# Nanobody substitutions at the interface with SecB

The target was the preprotein translocase subunit SecB from Coprobacillus cateniformis.

Target sequence: MLEYTIQDHEVIRNQFEVNQNNEHVNENLELDISGEIAVPTYDNNSNDIQVNIILTLGNDETRFKFLIETVTIISLLNQVSDIEQNCSDIAIQKTIETSNQILKIYNFNDITIPLPETASEIFES

Starting nanobody, numbered sequentially along the chain: DVQLVESGGGSVQAGGSLRLSCAASGKTSGINIMGWFRQAPGKEREGVAAGARVGGSTYYADSVKGRFTVSLDNAENTVYLQMNSLKPEDTALYYCAAVRYTVSVRGELPNVFYWGQGTQVTVSS

Predicted starting complex, target first:
Amino acid sequence: MLEYTIQDHEVIRNQFEVNQNNEHVNENLELDISGEIAVPTYDNNSNDIQVNIILTLGNDETRFKFLIETVTIISLLNQVSDIEQNCSDIAIQKTIETSNQILKIYNFNDITIPLPETASEIFES
Amino acid sequence: DVQLVESGGGSVQAGGSLRLSCAASGKTSGINIMGWFRQAPGKEREGVAAGARVGGSTYYADSVKGRFTVSLDNAENTVYLQMNSLKPEDTALYYCAAVRYTVSVRGELPNVFYWGQGTQVTVSS
Repeated sequence: MLEYTIQDHEVIRNQFEVNQNNEHVNENLELDISGEIAVPTYDNNSNDIQVNIILTLGNDETRFKFLIETVTIISLLNQVSDIEQNCSDIAIQKTIETSNQILKIYNFNDITIPLPETASEIFES
Repeated sequence: DVQLVESGGGSVQAGGSLRLSCAASGKTSGINIMGWFRQAPGKEREGVAAGARVGGSTYYADSVKGRFTVSLDNAENTVYLQMNSLKPEDTALYYCAAVRYTVSVRGELPNVFYWGQGTQVTVSS
């Protein structure tokens, strides 16, 4: 079982634009998740991993368009394989949680971003 | 709105290697997972290997683990399949697939698949 703590999670960019034209609105919001993982710049805590995530939801044809960029600092408490995979998944989950809080602030309470299906869930079935 | 172009198929003797490539063009933002399916004559199409553009999500069918490697070049929107130690049972039409995530009011994450035309791999004993 992976054990970790989130040392820091910051929103470094946030853009939210509500579409005022509600005719012919596309109800399916395209979700894009991109980002990168960085090796820690300080060697005095070798378990700290930085992950940057950019998440976008929607476009000019949907109810809103939303962009968030986060920086997440993760400390691993046990040894695991696939450190980049695990840390990216943690940061993605945290970024989705933050994005759902922002959706509530903008009064889009009827939309919740789920965790995306994995490659295994999509390709095995 | 997304076009997938496959290359690298062909004929090889058992024990040999091939590398498949699939380049995506068009509206590629929002493509989060790319990978490969295959279909042999008289058999159902099966997932072979896939990877996420970010995060730790990879998939390999049990029959190809340790022999096949999927990799993604995000800058070129290209997925590769390195196929080593090929066996006659790997003979099939290999299809590239790309997956776009969307979010709807009910919180479902419908997957939208895009498919290549397929590239033939033939492994002779």

All structures and binding effects described here were predicted by computation, not measured.

## CDR3 against the target's C-terminal helix and loops

Changing valine 99 to tryptophan in the binder's CDR3 weakened predicted binding. Val99 had rested against Ile122 and Phe123 in the target's C-terminal helix, whereas Trp99 kept only Ile122. The binder's Phe113 picked up a contact with Phe123, but its Arg100 stopped packing against target Glu30. The large indole probably fitted this space less well than a compact branched side chain. The starting design remained the template, the best design so far and the basis for the next mutant.

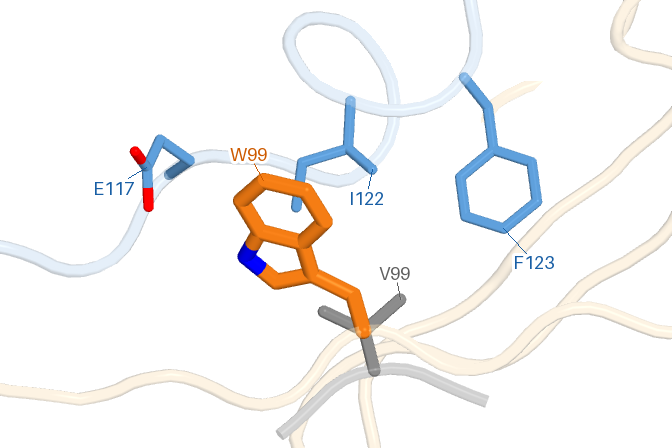
Valine 99 to tryptophan near target Glu117, Ile122 and Phe123, with the old side chain in gray, the new one in orange and target residues in blue. These views use one predicted model apiece and draw its polar contacts as dashes; a bond that most other predictions lack is treated as absent in the text.

The substitution of valine 105 to proline, also in CDR3, was expected to enhance affinity. Val105 had lain against target Asp110, while Pro105 instead met Glu27 and Ile111, which belong to separate target loops. Proline restricts backbone motion, so it may have held this part of CDR3 in a shape suited to those loops. This mutant became the template.

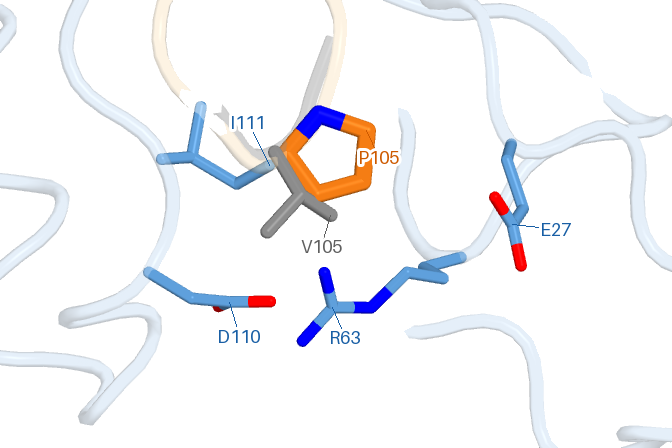
Valine 105 to proline, shown with target Glu27, Arg63, Asp110 and Ile111.

## The target's strands and neighboring surfaces

The next mutant combined valine 54 to phenylalanine in CDR2 with glycine 107 to asparagine and proline 110 to glutamate in CDR3, and its predicted binding was stronger. In the template, Val54 touched target Ser34 and Gly35. Phe54 kept these contacts and extended to strand residues Glu36 and Ile53 and helix residues Ser88 and Ile92, as might be expected of a broad ring lying between strand and helix.

Gly107 had only grazed the target, but Asn107 hydrogen-bonded to the backbone of target Asp110 and Thr112 and packed against Ile111 and Thr112. Binder position 110 made no stable contact before or after. The binder lost the backbone hydrogen bond from Gly56 to target Asp89 and the contact of Pro105 with Ile111. Phe54 and Asn107 were both plausible sources of the gain, but neither was tested alone. All three substitutions were carried forward.

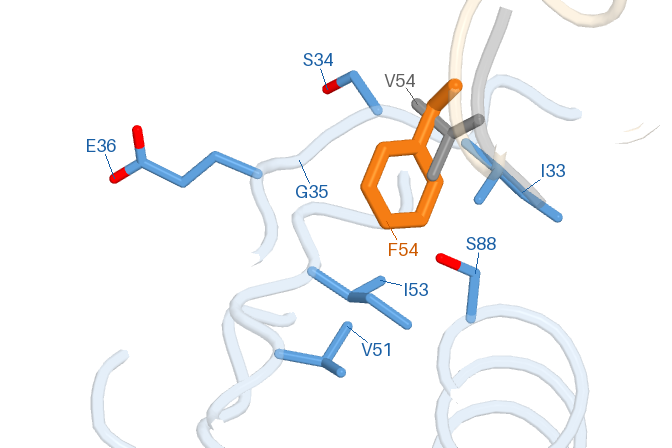
Valine 54 to phenylalanine, with target Ser34, Gly35, Glu36, Ile53 and Ser88 among the surrounding residues.

Pairing asparagine 32 to glutamine in CDR1 with tyrosine 101 to phenylalanine in CDR3 was expected to enhance affinity. Asn32 had hydrogen-bonded to the backbone of target Leu31 and Ile33. The longer Gln32 kept the bond to Ile33 and, in place of the other, both bonded to and packed against target Asp32. Phe101 preserved the tyrosine's backbone pairing with Leu31 and its packing on Leu31 and Pro116, and it added Ile122, suggesting that this nonpolar site had no need of a hydroxyl.

Elsewhere, binder Leu109 gained contact with target Glu117, Gly30 lost its backbone bond to target Asp32, and Arg100 no longer packed against Glu30. The shares of the two substitutions could not be separated, and both entered the template.

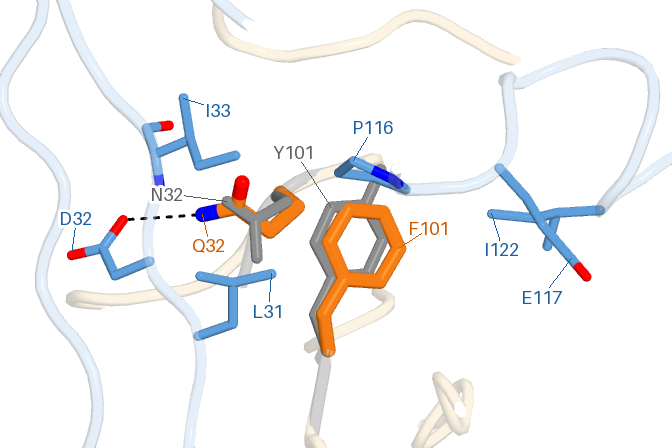
Tyrosine 101 to phenylalanine and asparagine 32 to glutamine beside target Leu31, Asp32, Ile33, Pro116 and Ile122.

With glycine 30 to lysine and glutamine 32 to phenylalanine in CDR1, plus phenylalanine 101 to valine, predicted binding was far weaker. The complex could not be modelled with confidence, so the new contacts were unknown. Gly30 had made only marginal contact with the target. On chemical grounds, Phe32 could not replace the glutamine's side-chain hydrogen bonds, and Val101 was probably too short to span target Leu31, Pro116 and Ile122. The template was retained.

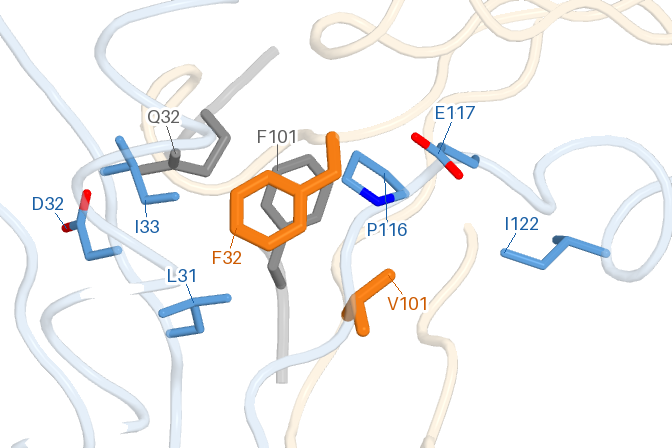
Phenylalanine 101 to valine and glutamine 32 to phenylalanine, shown with target Leu31, Asp32, Ile33, Pro116 and Ile122.

## Around the target's helices

A mutant carrying tyrosine 59 to leucine in CDR2 and asparagine 107 to phenylalanine was expected to reduce affinity sharply. Tyr59 had covered target Ala119, Ser120, Phe123 and Glu124, and Leu59 no longer reached Ala119. Phe107 packed against target Asp110 and Ile111 but could not form the asparagine's hydrogen bonds to the loop backbone. Binder Thr58 also lost its backbone bond to Ser120 and Val99 its contact with Phe123, although binder Ile33 gained Ile122. Either substitution could have been responsible, and neither was kept.

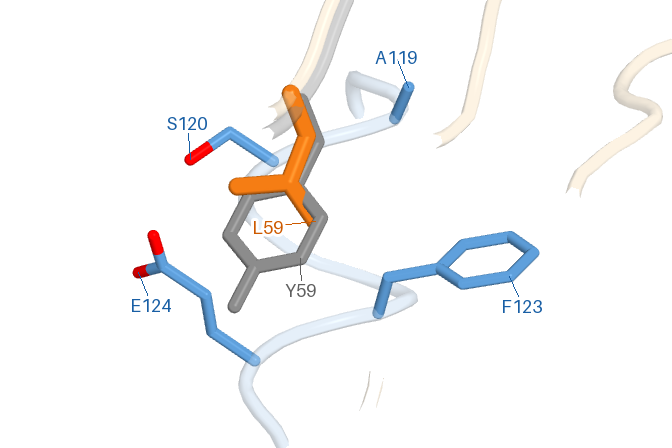
Tyrosine 59 to leucine against target Ala119, Ser120, Phe123 and Glu124.

Predicted binding was essentially unchanged by tyrosine 59 to methionine together with threonine 102 to serine in CDR3. Met59 touched the same helix-end residues as the tyrosine, including Ala119, which suggested that a long, flexible, nonpolar side chain could stand in for the ring. Ser102 lacked the threonine's methyl group and only brushed target Leu29, where Thr102 had packed. The template stayed as it was.

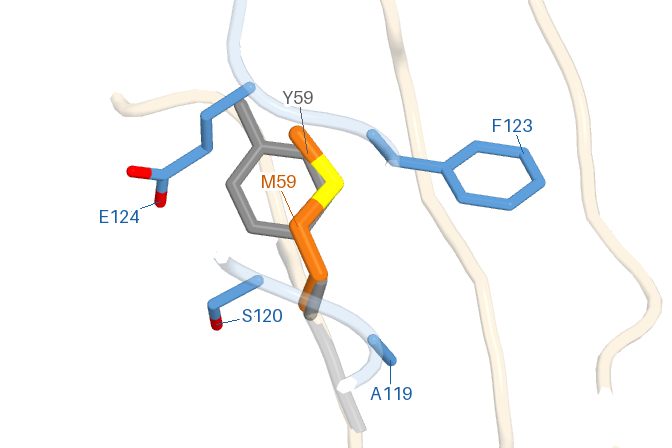
Tyrosine 59 to methionine, shown with target Ala119, Ser120, Phe123 and Glu124.

The CDR1 substitution of isoleucine 33 to tryptophan left expected affinity about the same. Trp33 kept the isoleucine's contacts with target Ala119 and Phe123 and added Ile122. However, binder Ser57 and Thr58 lost their hydrogen bonds to Ala119 and Ser120, and Ala97 lost contact with Phe123. The extra bulk may have gained about as much as it displaced, and it was not adopted.

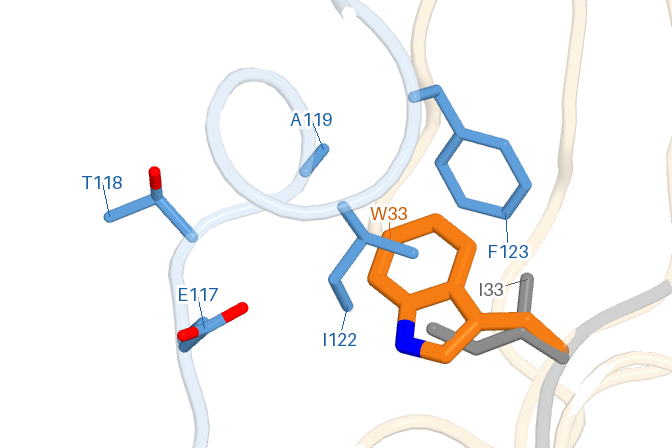
Isoleucine 33 to tryptophan near target Ala119, Ile122 and Phe123.

Changing glycine 56 to aspartate in CDR2 had no appreciable effect on predicted binding. Gly56 had lain just within reach of target Gln85. Asp56 packed against that helix residue but brought its negative charge close to target Glu84. The added contact and the repulsion may have cancelled, or both may have mattered little. The template kept its glycine.

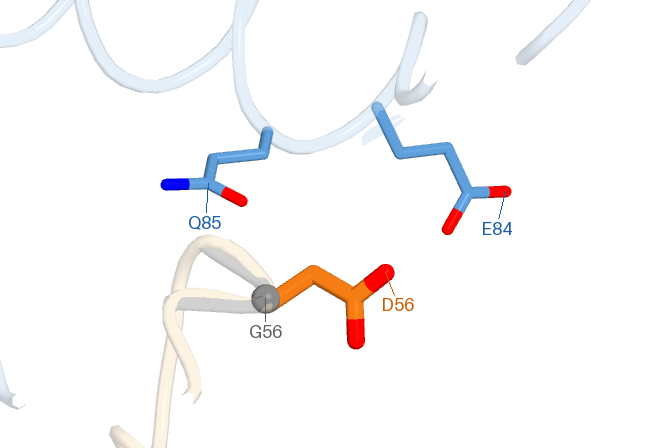
Glycine 56 to aspartate beside target Glu84 and Gln85.

Tyrosine 59 to lysine, combined with alanine 97 to phenylalanine in CDR3, was expected to reduce affinity. Lys59 retained target Ala119, Ser120 and Phe123 but lost Glu124, despite their opposite charges. Ala97 had touched Phe123, whereas Phe97 met Ile122 instead. Binder Ile33 shifted from Ala119 and Phe123 to Ile122, and framework Phe37 also lost Phe123. New packing of Arg100 on target Glu30 and Phe101 on Glu117 evidently did not compensate. The pattern suggested that a large residue at position 97 crowded the pocket for Phe123, although the lysine may have contributed. The mutant was set aside.

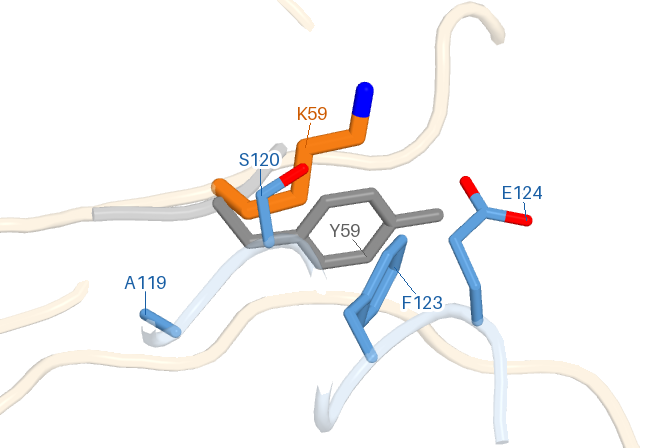
Tyrosine 59 to lysine next to target Ala119, Ser120, Phe123 and Glu124.

For isoleucine 33 to leucine with asparagine 111 to aspartate in CDR3, predicted binding was comparable to the template's. Leu33 kept target Ala119 and exchanged Phe123 for Ile122. Asp111 still packed against Ile122, but the asparagine's hydrogen bond to target Glu117 gave way to a close approach of like charges. Binder Thr58 lost its bond to Ser120 as well. These contacts did not explain the neutral result, and neither substitution was carried forward.

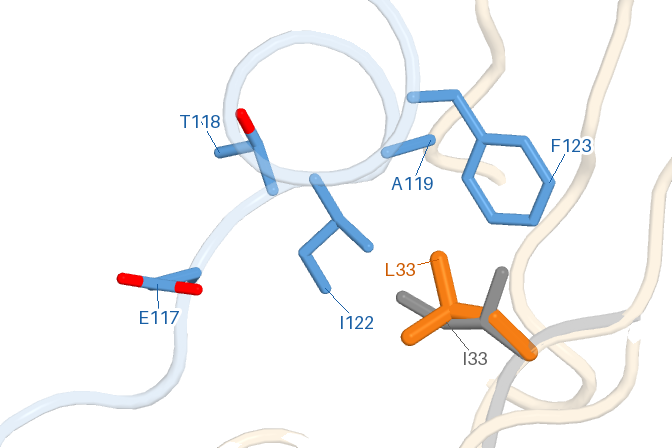
Isoleucine 33 to leucine, shown with target Glu117, Ala119, Ile122 and Phe123.

Predicted binding was weaker after alanine 50 to aspartate in CDR2 and asparagine 111 to tryptophan. Asp50 kept the alanine's contact with target Phe123 and added Ala119, placing a charge against nonpolar side chains. Trp111 packed on target Glu117 and Ile122 without the hydrogen bond to Glu117. Binder Ser57 and Thr58 lost their bonds to the helix, and Ala97 lost Phe123. Because similar losses had been tolerated in earlier mutants, burial of the aspartate or the bulk of Trp111 seemed likelier causes. The template was unchanged.

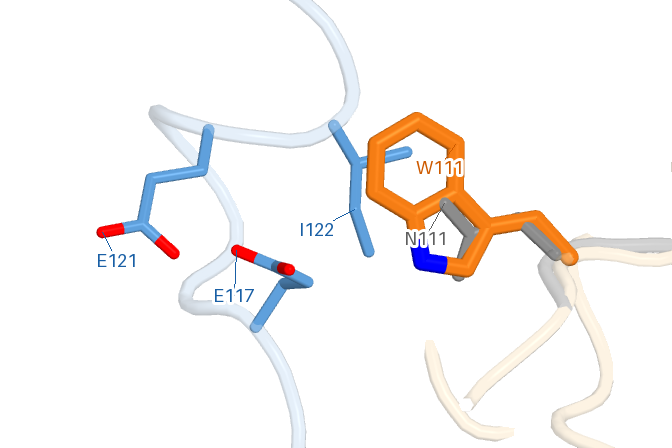
Asparagine 111 to tryptophan near target Glu117, Glu121 and Ile122.

## The CDR2 turn and other contact sites

Glycine 55 to serine in CDR2, together with phenylalanine 101 to glutamine, was expected to reduce affinity. Like the glycine, Ser55 only skimmed the target helix bearing Ser88. Gln101 preserved the backbone pairing with target Leu31 but lost the ring's packing on Leu31, Pro116 and Ile122, while binder Ile33 gained Ile122. A need for an aromatic side chain at position 101 would fit the tyrosine, phenylalanine, valine and glutamine variants alike, though none was tested alone. The template was kept.

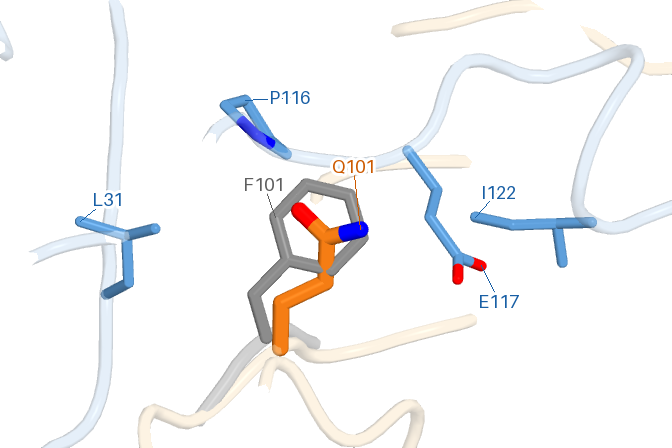
Phenylalanine 101 to glutamine among target Leu31, Pro116, Glu117 and Ile122.

The combination of glycine 55 to arginine and phenylalanine 113 to threonine in CDR3 gave weaker predicted binding. Arg55 formed a salt bridge with target Asp89 and packed against Ile92, contacts the glycine had lacked, and binder Pro105 regained target Ile111. Thr113, however, had no lasting contact where Phe113 had rested on Ile122. Binder Gln32 lost its packing on target Asp32, and the bonds from Ser57 and Thr58 disappeared. Losing the ring may have outweighed the salt bridge, or the turn may have favored glycine, since both mutants at position 55 fared worse. Neither substitution was retained.

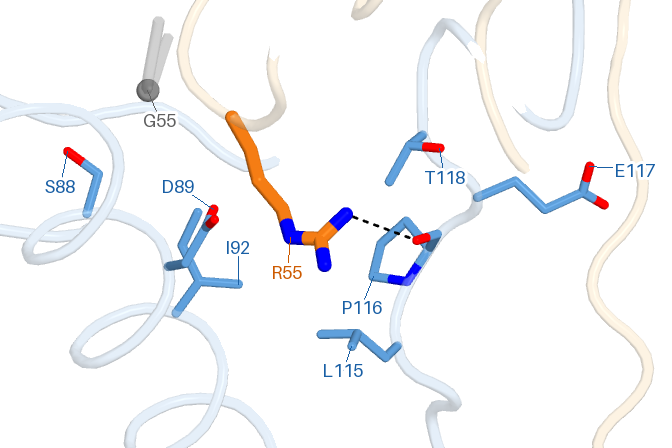
Glycine 55 to arginine, with target Ser88, Asp89 and Ile92 among the residues drawn.

Combining glycine 35 to arginine in CDR1, phenylalanine 54 to leucine and proline 105 to asparagine was expected to reduce affinity greatly. Binder Gly35 had lain at the fringe of target Phe123, whereas Arg35 pressed against Ile122 and Phe123 and hydrogen-bonded to their backbone. Leu54 lost the ring's contacts with target Ser34 and Ile53, although its backbone and that of Ser57 bonded to Gln85. Asn105 replaced the proline's packing on target Glu27 with a hydrogen bond.

Binder Gln32 moved from target Asp32 toward target Ile33, and binder Ile33 from Phe123 to Ile122. The new hydrogen bonds did not rescue the mutant, possibly because a large charged residue had intruded beside Phe123, but the three effects could not be separated. The template was retained.

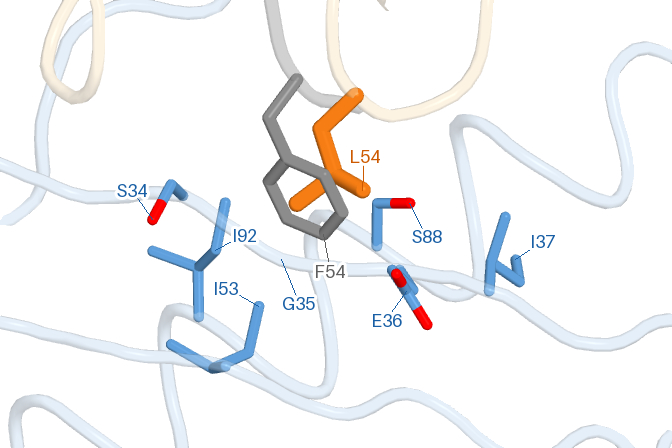
Phenylalanine 54 to leucine, shown with target Ser34, Gly35, Glu36, Ile53, Ser88 and Ile92.

## What the target wants from a binder

The best design overall carried asparagine 32 to glutamine, valine 54 to phenylalanine, tyrosine 101 to phenylalanine, valine 105 to proline, glycine 107 to asparagine and proline 110 to glutamate. Its predicted binding was far stronger than that of the starting design, and its interface was modelled with confidence.

Best design: DVQLVESGGGSVQAGGSLRLSCAASGKTSGIQIMGWFRQAPGKEREGVAAGARFGGSTYYADSVKGRFTVSLDNAENTVYLQMNSLKPEDTALYYCAAVRFTVSPRNELENVFYWGQGTQVTVSS

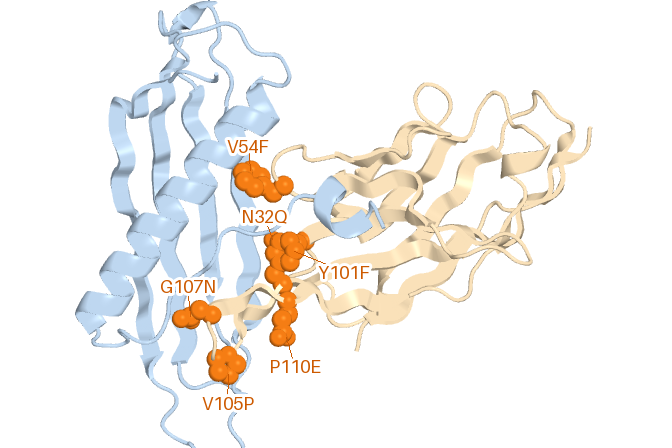
The whole complex, with the target in pale blue, the binder in pale orange and side chains that differ from the start as orange spheres.

The predictions favored a close-fitting, mostly nonpolar pocket for target Ile122 and Phe123, formed by binder Ile33, Phe37, Ala50, Tyr59, Ala97, Val99 and Phe113. Position 33 tolerated leucine or tryptophan, and position 59 tolerated methionine. Along the target strand, they favored backbone pairing of binder Phe101 and Val103 with Leu31 and Leu29, an aromatic ring at 101 and a hydrogen-bonding glutamine at 32, with Arg100 forming a salt bridge to Glu30. The preferred design also had a broad ring at 54 between strand and helix, proline at 105, and an asparagine at 107 to bond with the target's loop backbone.

The predictions argued against tryptophan at binder position 99. With less certainty, since the substitutions came in groups, they disfavored bulk or charge at 35, 50 and 97, replacement of Gly55, and loss of the rings at 54, 101 and 113. Added salt bridges or hydrogen bonds did not improve predicted affinity in mutants that also gave up this nonpolar packing.